# Single-residue changes in a nanobody designed against flagellar protein FlbD

Target, FlbD from Mobiluncus (possibly one domain of the protein): MIALKRLGGSEFVLNADLIERVESAPDTIIVMVDATRYIVEQTVTEVIELIREDRARLLARVEELIQEDNQKTTAPVQLSVAYSSPGKEE

Starting nanobody: DVQLVESGGGLVNPGGSLRLSCAASGRTSAILATGWFRQAPGKEREFVVAISDRGTTYDAVSLEGRFTISRDNAKNTVYLQINSLRPEDTAVYYCASSEVLNSERVYEVSEYDYWGQGTLVTVSS

Backbone model:
Amino acid sequence: MIALKRLGGSEFVLNADLIERVESAPDTIIVMVDATRYIVEQTVTEVIELIREDRARLLARVEELIQEDNQKTTAPVQLSVAYSSPGKEE
Amino acid sequence: DVQLVESGGGLVNPGGSLRLSCAASGRTSAILATGWFRQAPGKEREFVVAISDRGTTYDAVSLEGRFTISRDNAKNTVYLQINSLRPEDTAVYYCASSEVLNSERVYEVSEYDYWGQGTLVTVSS
């Protein structure tokens, strides 16, 4: 989900996965897969960066969750590491 | 910001015709849809007709095609031609514009961001 502003300044949130294309003429127009069109204050470049940042934050959160799960699992698993830790030497 | 000013309202006889104008000013590039609504005394605003920035028209089926919308891009003006006027067409007619075009929501008052002051049409015998 990315946050955008209409030209009148009101904010709205858009599912970036449903964007078909982004046009500039001269204002930025977002065309959805269902043909709905929005004019927004952001430039085409800013829309691209919002999408990239949204995806980057998602991936970072996935990595955080993996680390949290590993800490939780590793702490109890150390009681059994002697039986199930293959090949970590070398 | 978009400003809309309606004009052309007045008193007409039943069966007559009238042409309303909606002049847009300000950031007119923000207009993806222009619609006409009407409000009779004691009633809610009712969708009449709309036109997209690319010329697609949308009309209320109940009005039987008596309302025709057109656009003059050079003048940033949208027109409403009203034909075969009836007493029940008596209302204040409002022009509205939206920064969104969604063909399934174009008839909804809440879809429109900017509104004019309205122009009164009175149909009498």

The site consists mainly of the target strand around Thr36, Arg37, Tyr38 and Ile39, together with nearby Arg6, Leu7 and Asp27. The nanobody's CDR3 loop pairs with this strand through backbone hydrogen bonds. CDR1 reaches from Leu7 and Asp27 to the strand, while CDR2 meets Arg37 and Glu23. Numbering is sequential along each chain and follows no antibody scheme.

All structures and effects described here are computed, and none is measured. Each design is compared with the baseline, the best design up to that point.

## 1. D113Q

Binder Asp113, in CDR3, forms a salt bridge with target Arg6. Replacing it with glutamine is predicted to destabilize the complex, and the variant has no reliable binding pose. Glutamine can hydrogen-bond but carries no charge, so weaker attraction to the arginine is the likely cause.

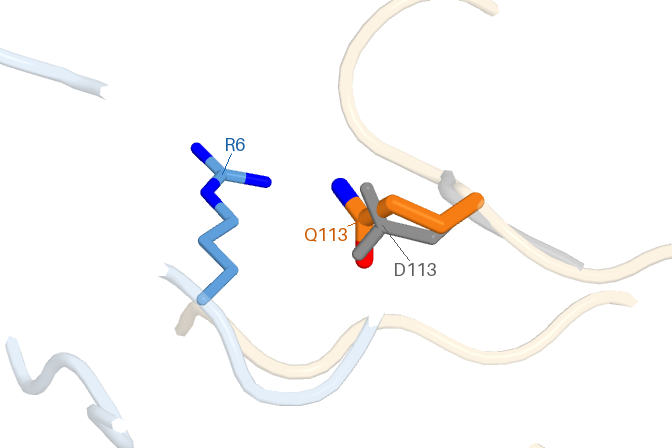
D113Q overlaid on the baseline pose near target Arg6, with the old side chain gray, the new one orange and target residues blue. The close-ups each come from a single predicted structure, whose polar contacts are dashed; the discussion ignores those that don't recur across predictions.

## 2. R27L

In CDR1, binder Arg27 lies against target Leu7 and makes a salt bridge with target Asp27. Leucine here is expected to hurt, leaving the nanobody's placement uncertain. It could offer Leu7 a nonpolar surface, but it is shorter and cannot pair with the aspartate, which probably matters more.

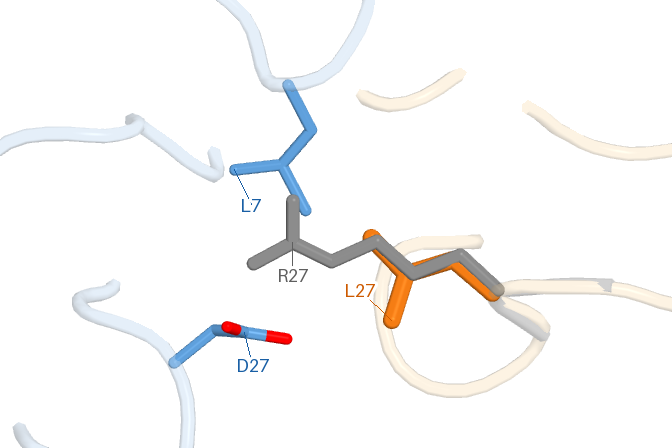
R27L overlaid on the baseline pose, with target Leu7 and Asp27.

## 3. S29R

Binder Ser29, also in CDR1, donates a hydrogen bond to target Asp27. The change to arginine is predicted to be tolerated, without a gain. Arg29 forms a salt bridge with that aspartate, but binder Glu99 loses its backbone bond to target Ile39, and binder Asp113 loses its salt bridge to target Arg6. These effects may cancel, and the baseline stays as it is.

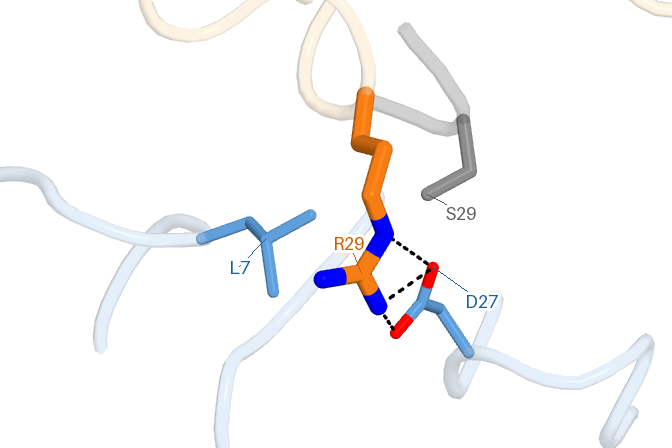
S29R beside target Leu7 and Asp27.

## 4. Y114K

Binder Tyr114, at the end of CDR3, only grazes target Gly8. With lysine in its place, the modelled interface deteriorates and no dependable pose emerges. So slight a contact does not explain the result. The ring may support the loop's shape, or the added positive charge may be unwelcome near target Arg6.

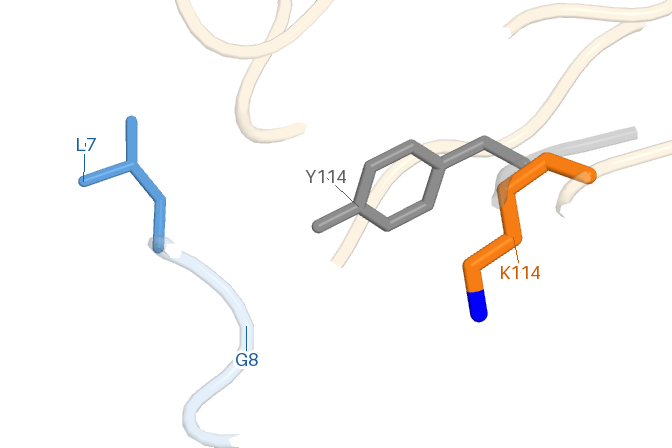
Y114K with target Leu7 and Gly8.

## 5. R27G

This change removes the side chain of binder Arg27, which touches target Leu7 and pairs with target Asp27. Glycine is expected to reduce affinity, and the binding mode becomes uncertain. It offers neither packing nor charge and may loosen CDR1. Together with the leucine result, this suggests that the long, positive side chain is useful.

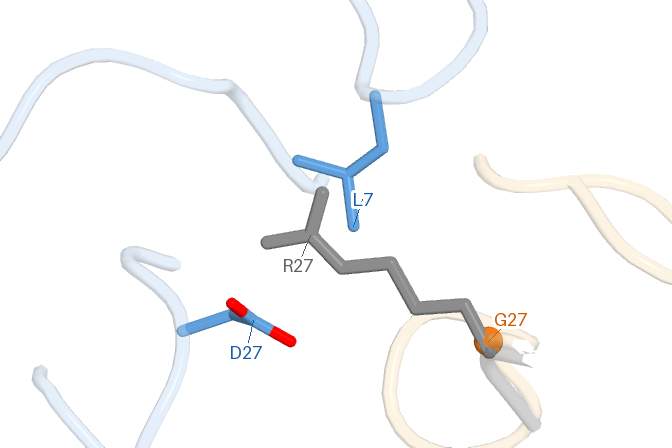
R27G overlaid on the baseline pose near target Leu7 and Asp27.

## 6. N102D

Binder Asn102, in CDR3, rests against target Thr36. Aspartate is predicted to leave stability about the same and is not adopted. It keeps the contact with Thr36, as suits a side chain of nearly identical shape, and its charge apparently adds little beside a neutral threonine.

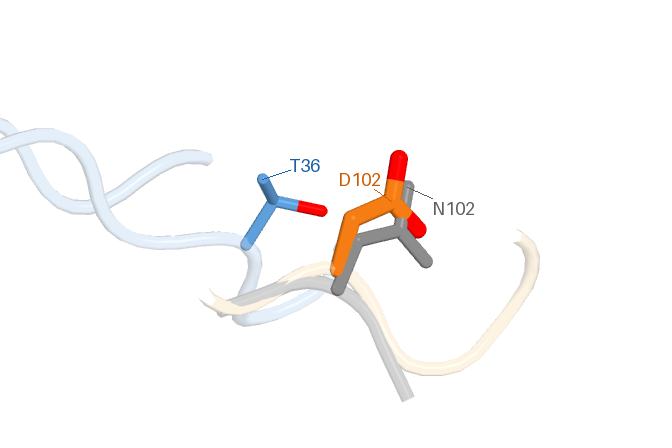
N102D next to target Thr36.

## 7. L32F

Binder Leu32, in CDR1, nestles against target Arg37, Tyr38 and Ile39. Phenylalanine is predicted to be damaging and yields no convincing pose. Both residues are hydrophobic, so shape is the probable difficulty: a broad, rigid ring may not fit where the branched leucine does.

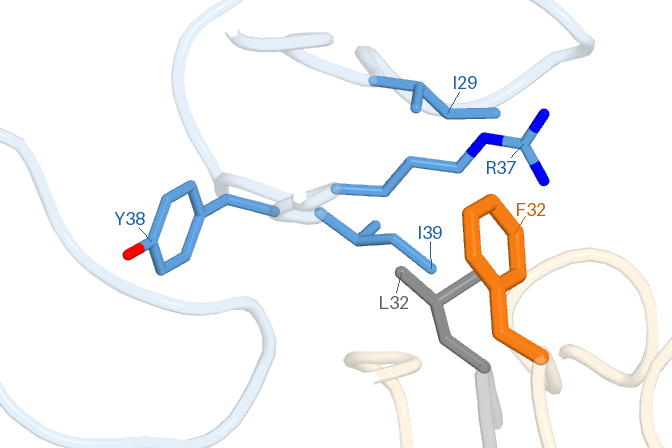
L32F with target Ile29, Arg37, Tyr38 and Ile39.

## 8. V100L

Binder Val100 contacts target Arg6 and Tyr38 from the stretch of CDR3 that pairs with the target strand. Lengthening it to leucine is predicted to destabilize the complex, which no longer has a well-defined arrangement. The larger side chain may crowd these neighbours. Valine also branches close to the backbone, which favors an extended strand and may help hold the pairing.

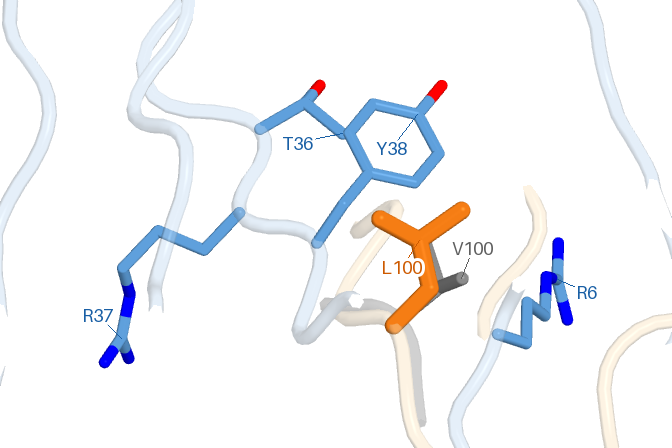
V100L overlaid on the baseline pose, with target Arg6, Thr36, Arg37 and Tyr38.

## 9. S29Y

Tyrosine replaces binder Ser29, the hydrogen-bond partner of target Asp27. The change is expected to hurt, and the variant cannot be placed reliably. Size alone is an unlikely explanation, since arginine is tolerated. The long, rigid aromatic side chain may be harder to accommodate, though the contacts do not establish this.

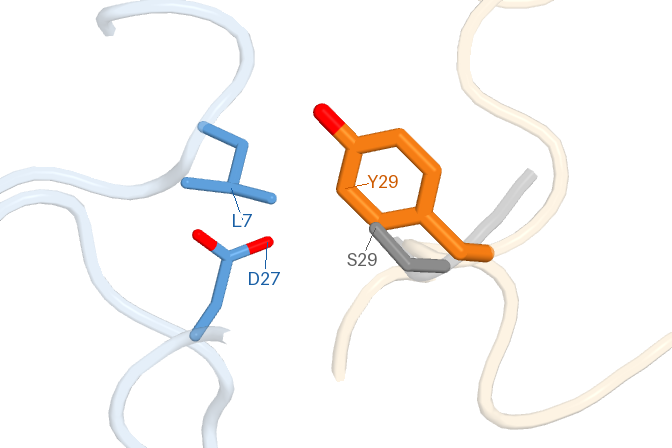
S29Y near target Leu7 and Asp27.

## 10. L32D

Aspartate takes the place of binder Leu32, which covers part of target Arg37, Tyr38 and Ile39. The modelled interface deteriorates, with no trustworthy pose. Although an acid could in principle pair with Arg37, it probably sacrifices nonpolar packing and puts a charge where water has limited access.

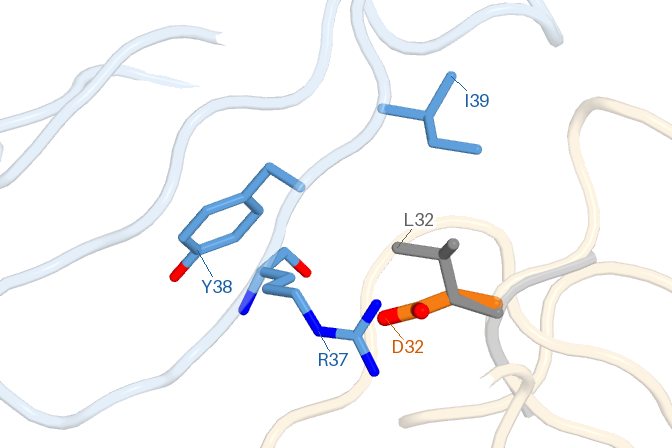
L32D overlaid on the baseline pose beside target Arg37, Tyr38 and Ile39.

## 11. L32R

Here binder Leu32, lying on the same stretch from target Arg37 to Ile39, becomes arginine. Reduced affinity is expected, and the pose is again uncertain. The new side chain is long and could repel Arg37. With aromatic, acidic and basic replacements all unfavorable, the position appears to need a moderately sized aliphatic residue.

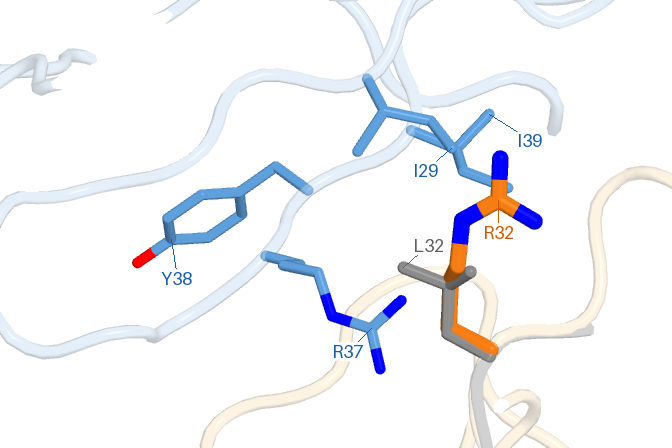
L32R overlaid on the baseline pose, with target Ile29, Arg37, Tyr38 and Ile39.

## 12. S29H

Binder Ser29, hydrogen-bonded to target Asp27, is changed to histidine. This is predicted to be tolerated but no better than the baseline, which is kept. His29 only brushes target Leu7, Asp27 and Ile39, and the backbone bond between binder Glu99 and target Ile39 is lost. The serine's hydrogen bond therefore seems dispensable, and its loss is unlikely to explain the tyrosine result.

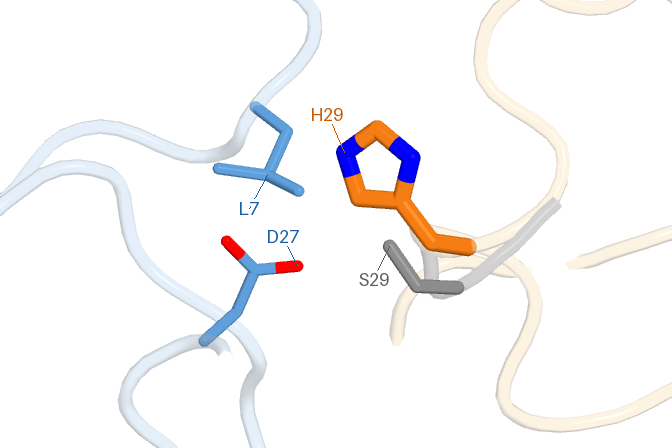
S29H with target Leu7 and Asp27.

## 13. N102P

Proline is substituted for binder Asn102, which sits against target Thr36. The change is predicted to be damaging, and no clear binding mode remains. Proline restricts the backbone and lacks an amide hydrogen, so it may distort CDR3 immediately after the segment that pairs with the target.

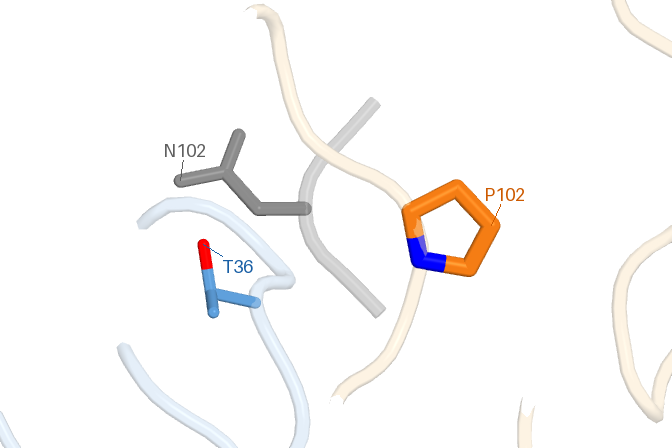
N102P overlaid on the baseline pose near target Thr36.

## 14. N102S

Binder Asn102, in contact with target Thr36, is shortened to serine. This is predicted to stabilize the complex, and N102S enters the baseline. Ser102 still touches Thr36, while farther along CDR3, binder Arg105 gains a hydrogen bond to target Tyr38. Binder Glu104 also comes near the like-charged target Asp34, a possible cost. The smaller residue may let the loop settle more favorably, which the similarly shaped asparagine and aspartate or the rigid proline would not allow.

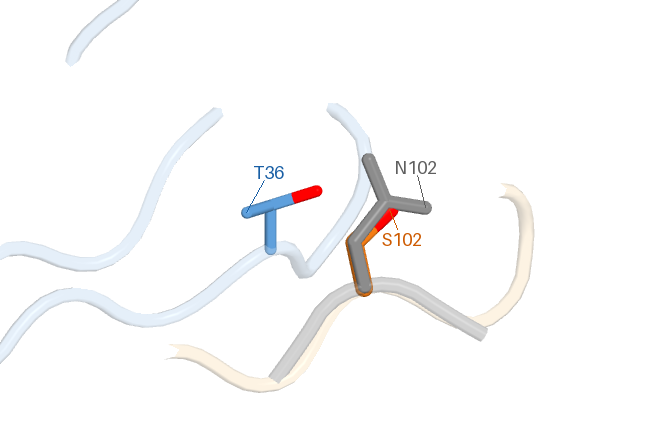
N102S beside target Thr36.

## 15. L101Y

Binder Leu101, in CDR3, forms a backbone-to-backbone hydrogen bond with target Arg37. On the N102S baseline, tyrosine is expected to neither help nor hurt, and it is not retained. Tyr101 preserves the bond and adds packing against Arg37, and binder Glu104 is no longer close to target Asp34. Extra surface contact at this position evidently offers little by itself.

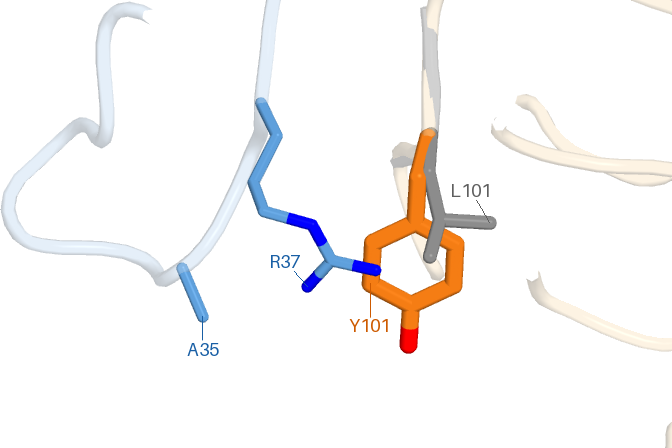
L101Y with target Ala35 and Arg37.

## 16. L101D

Aspartate replaces binder Leu101, whose backbone is bonded to that of target Arg37. The change is expected to enhance affinity and joins N102S in the baseline. Asp101 keeps the backbone bond, lies against Arg37 and forms a salt bridge with it. Binder Glu104 again ends up away from target Asp34. Because tyrosine gives both the packing and the Glu104 shift without a gain, the salt bridge is the most plausible source of the benefit.

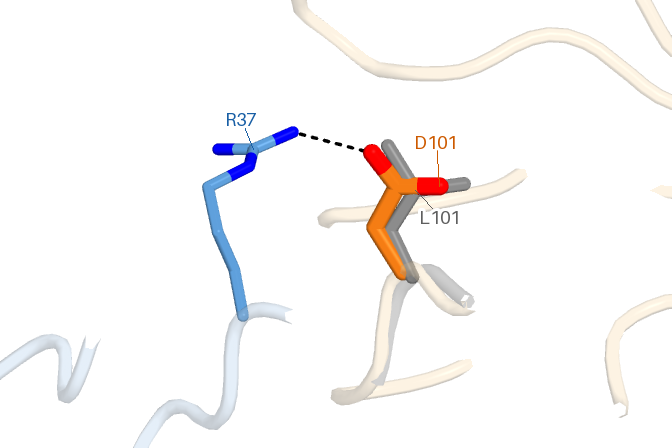
L101D next to target Arg37.

## 17. E99V

Binder Glu99, in CDR3, touches target Leu7, hydrogen-bonds to that residue's backbone and pairs through its own backbone with target Ile39. Valine is predicted to be advantageous and is carried forward. Val99 keeps the backbone bond to Ile39 and, in place of the Leu7 contacts, packs against target Arg6 and Ile39. Binder Glu111 gains a salt bridge to Arg6, while binder Ser29 loses its hydrogen bond to target Asp27. A compact, strand-favoring hydrophobic residue probably suits this spot better than an acid, although the new salt bridge may also contribute.

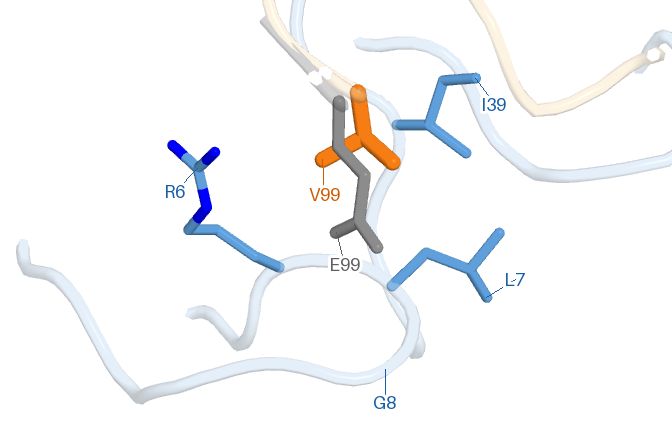
E99V with target Arg6, Leu7, Gly8 and Ile39.

## The final design and what the target favors

The best design combines E99V, L101D and N102S, all in CDR3. It is predicted to be far better than the starting nanobody, and its interface is modelled with confidence.

Final nanobody: DVQLVESGGGLVNPGGSLRLSCAASGRTSAILATGWFRQAPGKEREFVVAISDRGTTYDAVSLEGRFTISRDNAKNTVYLQINSLRPEDTAVYYCASSVVDSSERVYEVSEYDYWGQGTLVTVSS

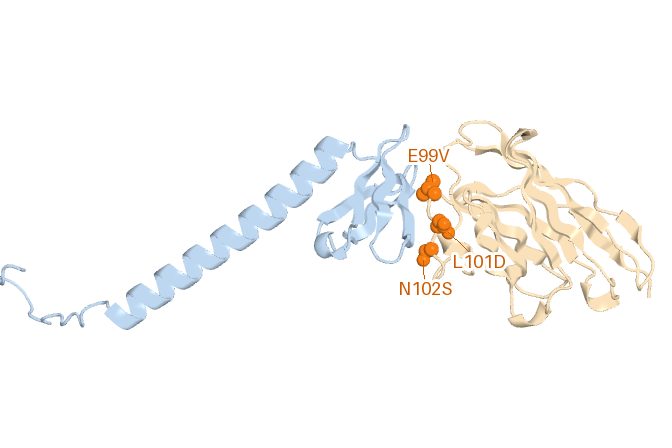
The whole final complex, with the target pale blue, the binder pale orange and the side chains that differ from the start as orange spheres.

The predictions favor a CDR3 that runs along the target strand, with binder positions 99 and 101 making backbone hydrogen bonds to target Ile39 and Arg37. Valine suits both 99, against target Arg6 and Ile39, and 100, against target Tyr38. A small serine is preferred at 102, beside target Thr36, and binder Arg105 adds a hydrogen bond to Tyr38. From CDR1, leucine at 32 gives the best fit to the strand among the residues tried.

Around this core, the predictions favor well-placed opposite charges. Target Arg37 pairs with binder Asp53 and Asp101, target Arg6 with binder Glu111 and Asp113, and target Asp27 with binder Arg27, which also covers target Leu7. Changes at binder positions 27, 101 and 113 support this pattern, whereas 53 and 111 are untested. So is binder Arg54, which remains close to the like-charged target Arg21 and Arg37. An added salt bridge does not guarantee a gain, as binder position 29 shows: serine, arginine and histidine fare about equally there.

The predictions argue against removing the charge from binder Arg27 or Asp113, placing phenylalanine or a charged residue at 32, and enlarging Val100 to leucine. They also disfavor proline at 102, tyrosine at 29 and lysine in place of Tyr114.